Interviewer: What is the target?

Designer: A macro domain-containing protein, possibly just one domain of it. Its site combines hydrophobic strands with neighbouring helices and loops. All structures and binding effects here are predictions from modelled interfaces, not measurements.

Interviewer: The target sequence is: MNGVQFVFVFGSNLAGRHGKGAALYAKQHFGAEYGVGVGRTGNAYAIPTKDRELRTLSLEVVEEGIKAFIEYARERAREAPYEIFILTPIGCGLAGHAKANIAEIFKRLSLPENVLLSNTWVTD

The starting binder, our first baseline, is: DEEFYEEQAKKIIKRLEKIMGDEIFDELKEKYGEGLSPSEFAILLAKYLAKKSDNKHIEDFLR

Structure prediction before any mutation:
Amino acid sequence: MNGVQFVFVFGSNLAGRHGKGAALYAKQHFGAEYGVGVGRTGNAYAIPTKDRELRTLSLEVVEEGIKAFIEYARERAREAPYEIFILTPIGCGLAGHAKANIAEIFKRLSLPENVLLSNTWVTD
Amino acid sequence: DEEFYEEQAKKIIKRLEKIMGDEIFDELKEKYGEGLSPSEFAILLAKYLAKKSDNKHIEDFLR
């Protein structure tokens, strides 16, 4: 069995506080780093959904972070085929965006084949 | 509407097959695949891989 590497993709604030919810779980278990609010650290990838003051970012700004994630995941699909990104419904919990609006962004931009949607798309 | 989830599940299933290999994939598909939607099967495959790699914390986000 070849090794699989799961990478936890979560909604963050730009300050990288990772103090509640999925962000805290990412810091505790997947290598999200205090002070880093965007991108890959360890086995976690942060997509910013709140600013440094924990206010909700607009959908347009969230989409910019989603685009960056998708580009990164596409590169990883080629360079590290054993990596699987677990995508949570970023922006839909504490940031307050409707899940359908976030899902429409991912649908429009198209996800690469190494992204698995977490079960929390149903619950949160 | 869940077409978004099912379409993505079909893509990820193909990637998961490459990771786990055809022998194990075929066994899981034969044993479980006809009773599950693409989304359910994708989660089953990911759970299998998470258990084999001792990734217990990931299992909280797989059902």

Replacements are always in the binder, and the residues they touch are the target's. Take Ile58Val/Phe61Tyr. In helix 4, Ile58 touches Phe6, Phe30 and Ile86, and Phe61 touches Phe8, Tyr25 and Asn119. Does this weaken the interaction?

Designer: No, the predicted interaction is essentially unaffected, so the baseline stays. Val58 keeps the same partners, and Tyr61 adds Thr88 and Ser118. Both probably preserve enough of the original shape and chemistry.

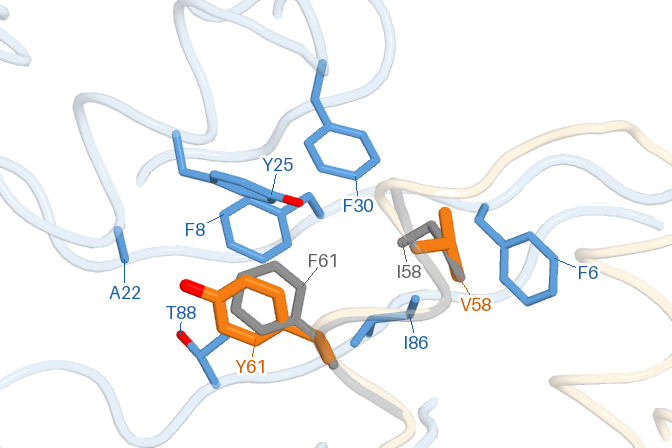
Ile58Val/Phe61Tyr near target Phe6, Phe8 and Tyr25, with old side chains gray, new ones orange and target residues blue. Dashes in these pictures mark polar contacts in a single prediction; some don't hold up in repeat predictions, and the text doesn't count them.

Interviewer: In helix 1, Phe4 lies against Phe106, Lys107, Leu111 and Leu117, and Lys11 hydrogen-bonds to Leu111's backbone. His57 meets Tyr25, His29 and Phe30. Explain what Phe4Glu/Lys11Tyr/His57Tyr does.

Designer: It greatly impairs predicted binding. Glu4 only grazes Lys107, Tyr11 loses the hydrogen bond, and Tyr57 stops packing against Tyr25. A carboxylate probably suits Phe4's hydrophobic patch poorly.

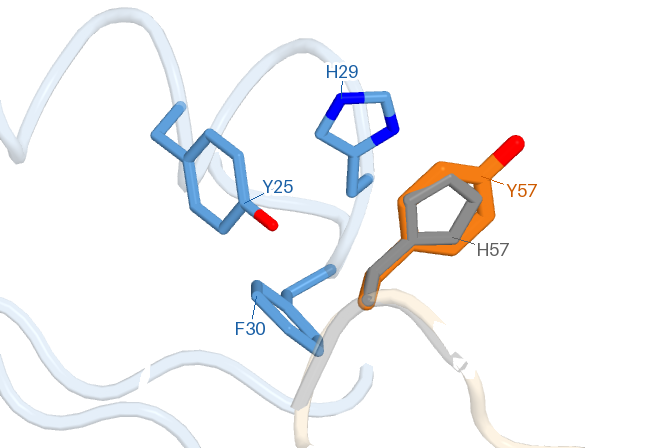
His57Tyr beside target Tyr25, His29 and Phe30.

Interviewer: Ala46, in helix 3, just reaches Phe6 and Leu116. Would Lys11Gln/Ala46Glu/His57Gln/Phe61Leu make binding worse or better?

Designer: Much worse, in the model. Glu46 puts charge against hydrophobic Leu116, Gln11 loses its bond to Leu111, and Leu61 loses the backbone bond to Asn119. Any of these could contribute.

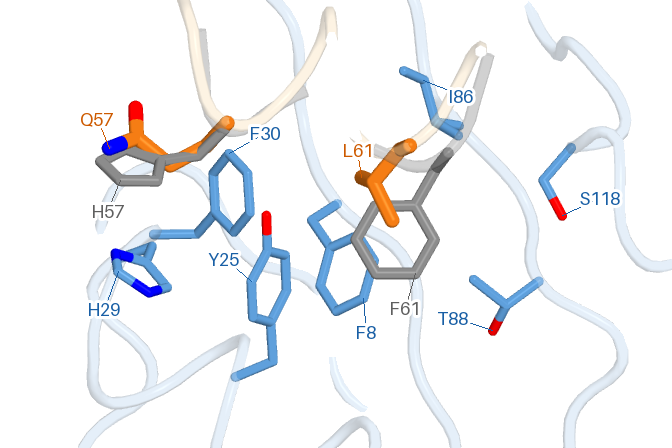
Phe61Leu/His57Gln near target Phe8, Tyr25 and Phe30.

Interviewer: Ala42 skims Leu116, while Ala50 and the loop residue Asn55 rest on Phe6. Does Ala42Asn/Ala50Ser/Asn55Glu strengthen binding?

Designer: No, predicted binding gets far weaker. Asn42 hydrogen-bonds to Leu117's backbone and Glu55 to Gln5, but positions 50 and 55 leave Phe6. The new bonds apparently cannot repay the lost packing.

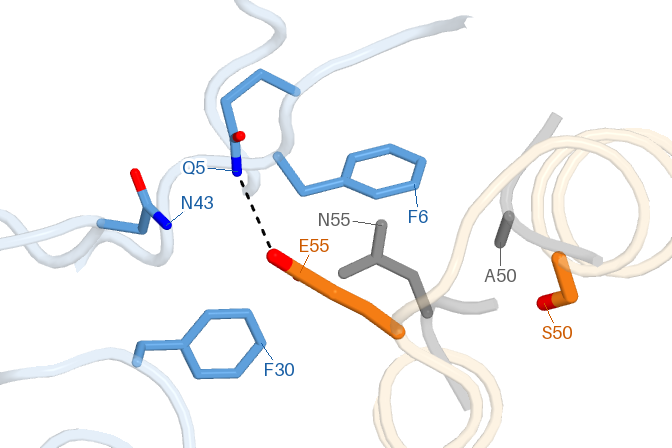
Ala50Ser/Asn55Glu near target Gln5 and Phe6.

Interviewer: Met20 brushes the target's Met1, and Ala50 and Ile58 share Phe6. Is Met20Gln/Ala50Ile/Ile58Lys deleterious?

Designer: Yes, it is predicted to be. Gln20 bonds to Asn2's backbone and Ile50 reaches Phe30, but Lys58 has no stable partner. Its charge probably fits the hydrophobic surface badly.

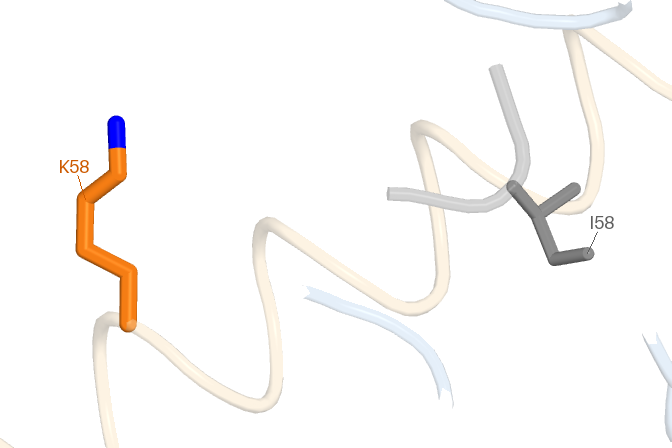
Ile58Lys, with the old binder laid onto the new pose and no target residue close enough to draw.

Interviewer: Leu49 touches the target's Met1 and Val4, and Arg63 touches Asn119. Assess whether Ala46Met/Leu49Phe/Ala50Tyr/Arg63Leu damages binding.

Designer: It does; modelled binding suffers badly. Met46, Phe49 and Leu63 all find partners, but Tyr50 loses Phe6, and the binder's Ile43 loses Leu116. Extra bulk along helix 3 may disturb its seating.

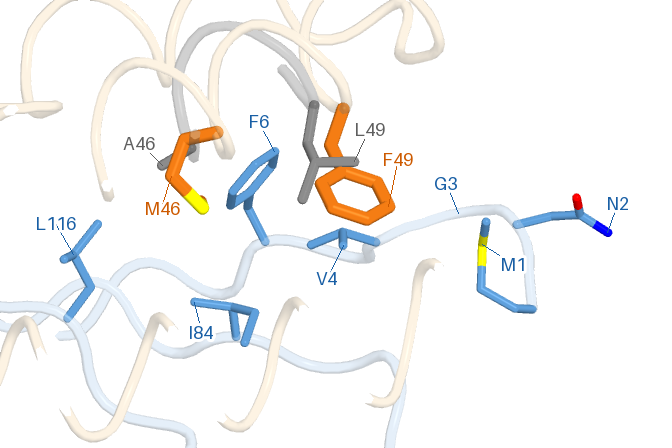
Leu49Phe/Ala46Met near target Val4, Phe6 and Leu116.

Interviewer: Arg15 forms a salt bridge with Glu113 and bonds to Pro81's backbone. Does Arg15Gln/Ala46Arg/Leu49Lys weaken the interaction?

Designer: Yes, the predicted interaction is far weaker, and the model cannot place the binder reliably. Glutamine cannot form that salt bridge, and the new charges would face hydrophobic residues, though these explanations are untested.

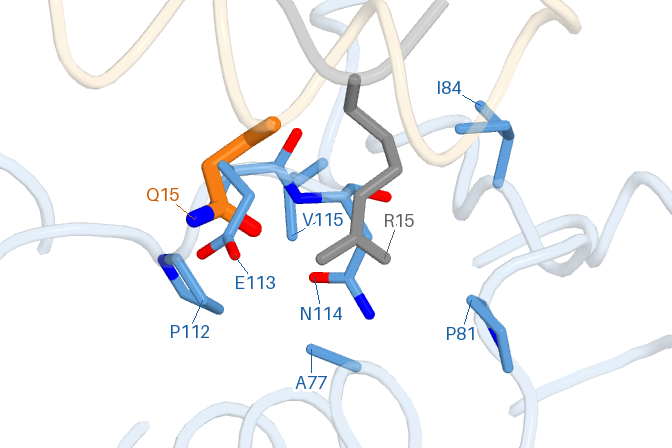
Arg15Gln near target Pro81 and Glu113, with the variant laid onto the earlier pose.

Interviewer: Asp60 hydrogen-bonds to Tyr25, near Ile58's patch. Explain what Ala46Glu/Ile58Tyr/Asp60Glu does.

Designer: It impairs predicted binding. Glu46 bonds to Asn119's backbone and Tyr58 keeps its partners, but Glu60 lets go of Tyr25. The binder's Ile43, Ala50 and His57 also lose contacts, suggesting a shifted fit.

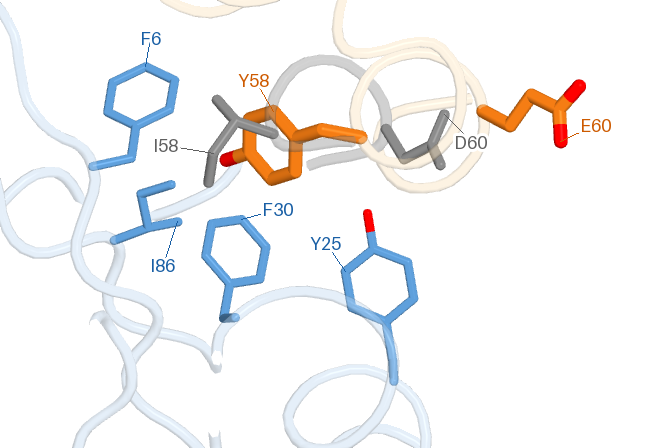
Ile58Tyr/Asp60Glu near target Phe6, Tyr25 and Phe30.

Interviewer: Leu16 rests on Ile84, and Phe4 on the patch around Phe106. Would Phe4Trp/Leu16Gln make binding worse or better?

Designer: Better, by prediction, and this becomes the baseline. Trp4 extends to Ala103 and Trp121, while Gln16 hardly reaches Ile84. The larger ring plausibly covers more hydrophobic surface, though neither replacement is tried alone.

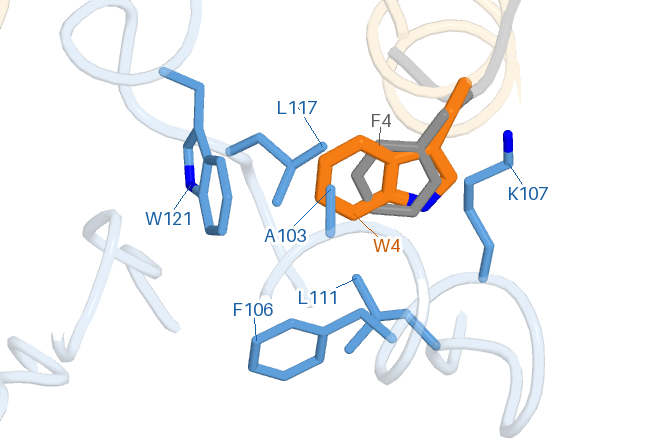
Phe4Trp among target Ala103, Phe106, Leu117 and Trp121.

Interviewer: Asp1 has no regular partner, Gln16 and Arg63 make only glancing contacts, and Ile58 touches Phe6 and Phe30. Does Asp1Leu/Gln16Trp/Ile58Val/Arg63Lys strengthen binding?

Designer: No, predicted binding gets weaker. Leu1 gains Trp121 as the binder's Tyr5 loses it, Trp16 meets Ile84, and Val58 adds Ile86. These contacts don't explain the decline.

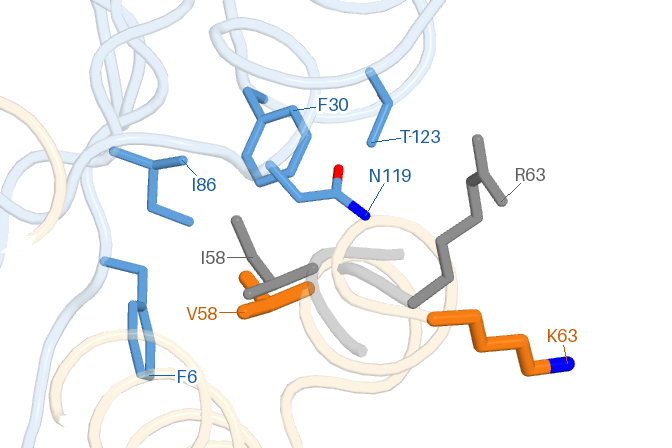
Ile58Val/Arg63Lys near target Phe6, Ile86 and Asn119.

Interviewer: Lys11 and Arg15 both touch Glu113, and Phe61 now contacts Phe8, Tyr25, Ile86 and Thr88. Is Lys11Met/Arg15Gln/Phe61Ala deleterious?

Designer: Yes, severely so in the prediction, with no dependable binding arrangement. Removing positive charges near Glu113 along with an aromatic ring probably undermines both ends of the interface.

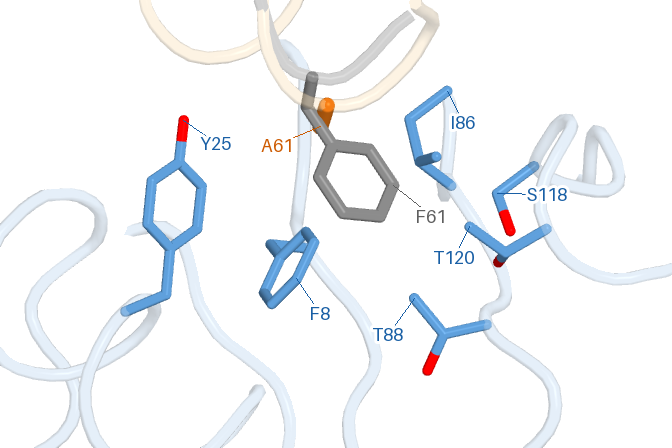
Phe61Ala near target Phe8, Tyr25 and Ile86.

Interviewer: Tyr5 touches Leu117, Trp121 and Val122, and Ile12 touches Asn114 and Leu116. Asp1 and Tyr32 have no lasting contacts. Assess whether Asp1Met/Tyr5Ile/Ile12Phe/Tyr32Glu damages binding.

Designer: It doesn't; predicted binding improves, giving a new baseline. Phe12 spans Ile84 and Leu116, and the binder's Met1 meets Lys99 and Ala103. Ile5 keeps only Leu117, and Glu32 stays unengaged. The added hydrophobic packing may help, but the credit is shared.

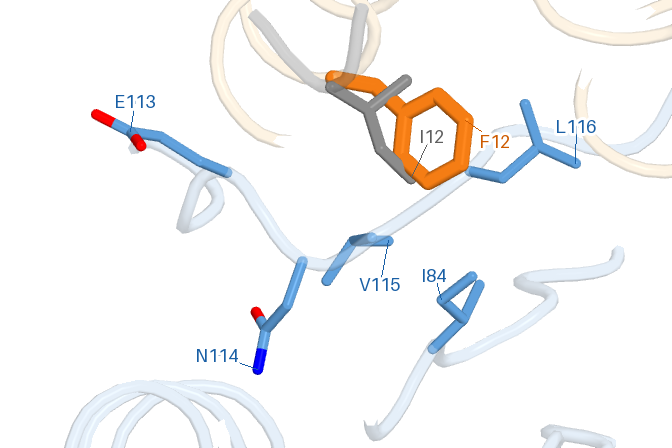
Ile12Phe beside target Ile84 and Leu116.

Interviewer: Gln16 now packs against Ile84, and Ala42 skims Leu116. His57 hydrogen-bonds to Tyr25 and His29, and Arg63 to Asn119. Does Gln16Ser/Ala42Gly/His57Leu/Arg63Phe weaken the interaction?

Designer: Yes, it weakens the predicted interaction greatly. Ser16 loses Ile84, and Leu57 and Phe63 lose those bonds. Leucine cannot supply histidine's polar ring, and glycine may loosen helix 3.

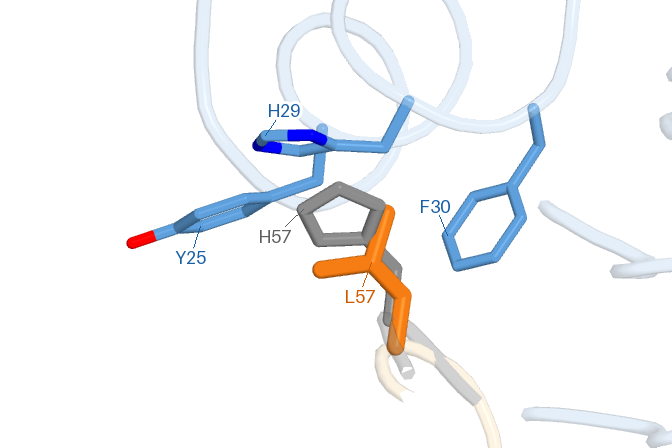
His57Leu beside target Tyr25, His29 and Phe30.

Interviewer: Leu49 touches the target's Met1, Leu62 touches Leu116, and Arg63 bonds to Asn119. Explain what Leu49Gln/Leu62Met/Arg63Asn does.

Designer: It leaves predicted binding about unchanged, and the baseline stands. Gln49 meets Val4 and Phe6, while Met62 takes up a backbone bond to Asn119 as Asn63 disengages. Gains and losses may cancel.

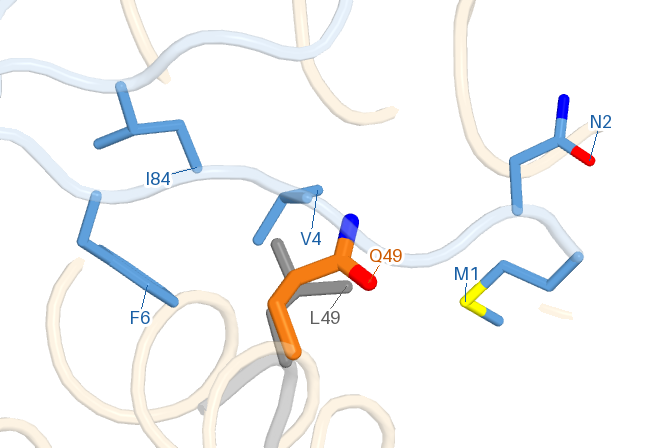
Leu49Gln near target Met1, Val4 and Phe6.

Interviewer: Glu17 and Ser37 have no consistent target contact, and Ile24, in helix 2, grazes the target's Met1. Would Glu17Lys/Ile24Glu/Ser37Thr make binding worse or better?

Designer: Better, in the model, so it becomes the baseline. None of the new residues holds the target, although the binder's Leu49 regains Val4. The contacts offer little explanation; an effect on the binder's own fold is possible.

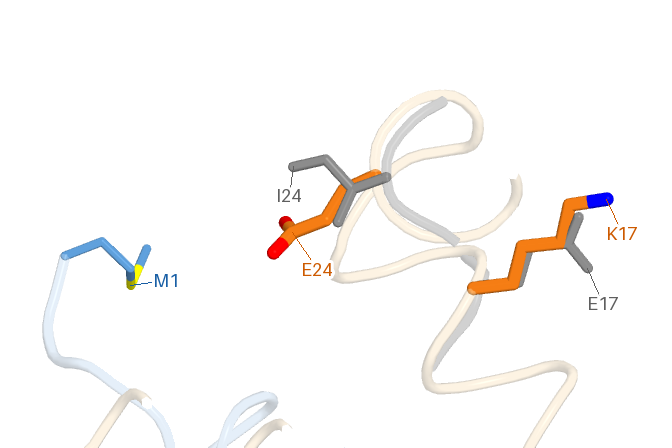
Ile24Glu/Glu17Lys with target Met1.

Interviewer: Gln8 bonds to the backbones of Pro112 and Val115, and Lys11 to Leu111's. Phe12 and Ile43 share Leu116. Does Gln8Ser/Lys11Arg/Phe12Leu/Ile43Ala strengthen binding?

Designer: No, predicted binding gets much weaker. Those hydrogen bonds disappear, Leu12 loses Ile84, and Ala43 disengages. Serine and alanine are probably too short, and arginine's charge alone doesn't preserve lysine's contacts here.

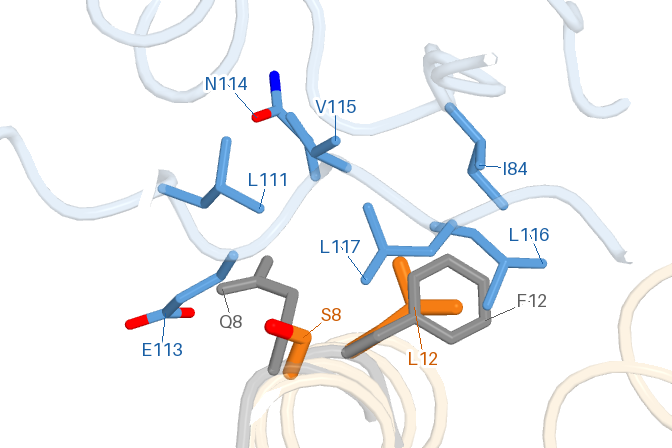
Phe12Leu/Gln8Ser near target Ile84, Val115 and Leu116.

Interviewer: Phe12 covers Ile84 and Leu116, Arg15 pairs with Glu113, and Phe61 reaches from Phe8 to Ser118. Is Phe12Arg/Arg15Tyr/Phe61His deleterious?

Designer: Yes, strongly, by prediction. Arg12 sets a charge against hydrophobic residues, Tyr15 keeps backbone bonds but loses the salt bridge, and His61 loses Ile86, Thr88 and Ser118. Each is a plausible cost.

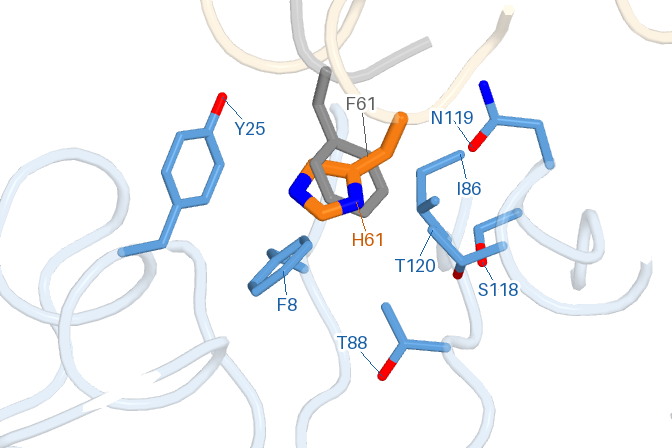
Phe61His near target Phe8, Tyr25 and Ile86.

Interviewer: Ile5 touches only Leu117, while Phe12 and Phe61 sit as before. Assess whether Ile5Phe/Phe12Tyr/Phe61Pro damages binding.

Designer: It does; computed binding suffers heavily. Phe5 gains partners and Tyr12 keeps the old ones, but Pro61 touches only Phe6. Proline lacks an aromatic ring and a backbone NH, and probably distorts helix 4.

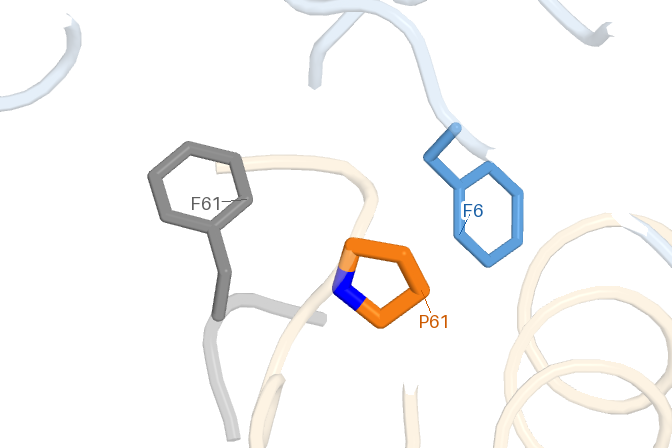
Phe61Pro near target Phe6, with the old binder laid onto the new pose.

Interviewer: Trp4 covers the patch around Phe106, and Arg15 pairs with Glu113. Does Trp4Gln/Arg15Tyr weaken the interaction?

Designer: Yes, the predicted interaction is far weaker. Gln4 retains only Lys107, and Tyr15 forms no salt bridge. Both losses probably matter, consistent with earlier variants at these positions.

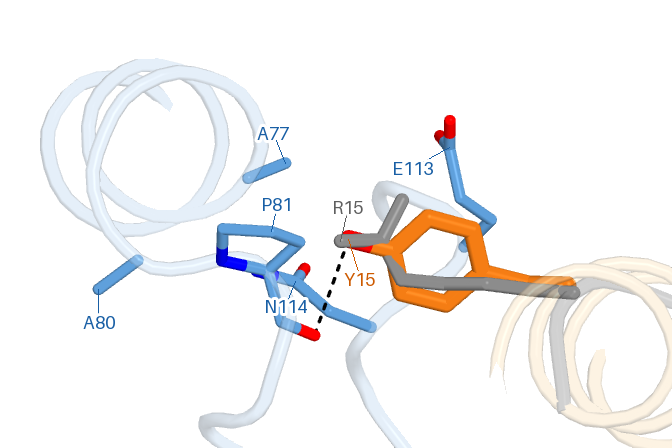
Arg15Tyr near target Ala77, Pro81 and Glu113.

Interviewer: Which design is best overall?

Designer: The one combining Phe4Trp/Leu16Gln, Asp1Met/Tyr5Ile/Ile12Phe/Tyr32Glu and Glu17Lys/Ile24Glu/Ser37Thr. It is predicted to bind far better than the start, with a confidently modelled interface.

Its sequence is: MEEWIEEQAKKFIKRQKKIMGDEEFDELKEKEGEGLTPSEFAILLAKYLAKKSDNKHIEDFLR

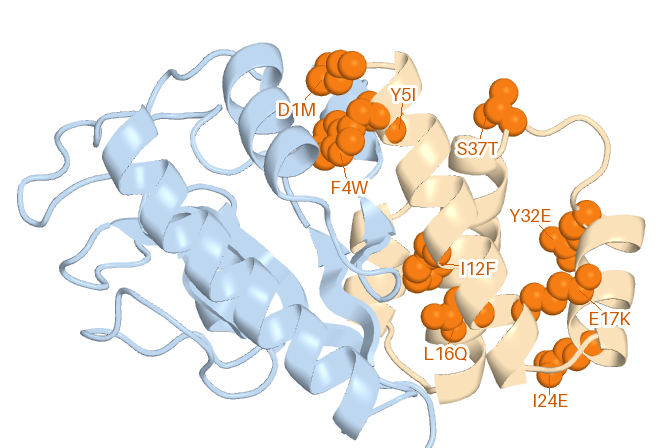
The final complex, target pale blue and binder pale orange, with side chains that differ from the start as orange spheres.

Interviewer: What does this target want from a binder?

Designer: Replacements always come in groups, so individual roles are inferred. On the binder's helix 1, the predictions favor a large aromatic at position 4 for the target's Phe106 patch, and phenylalanine at 12 over Ile84 and Leu116. They favor Gln8 and Lys11 for bonding to the target's backbone, and Arg15 for pairing with Glu113.

On helix 3, they favor Ile43 against Leu116 and small alanines at 46 and 50. On helix 4, they favor His57 beside Tyr25 and His29, a branched hydrophobic residue at 58, and phenylalanine or tyrosine at 61. They disfavor charges on the hydrophobic patches, crowding along helix 3, proline in helix 4, and new contacts gained at the expense of these anchors.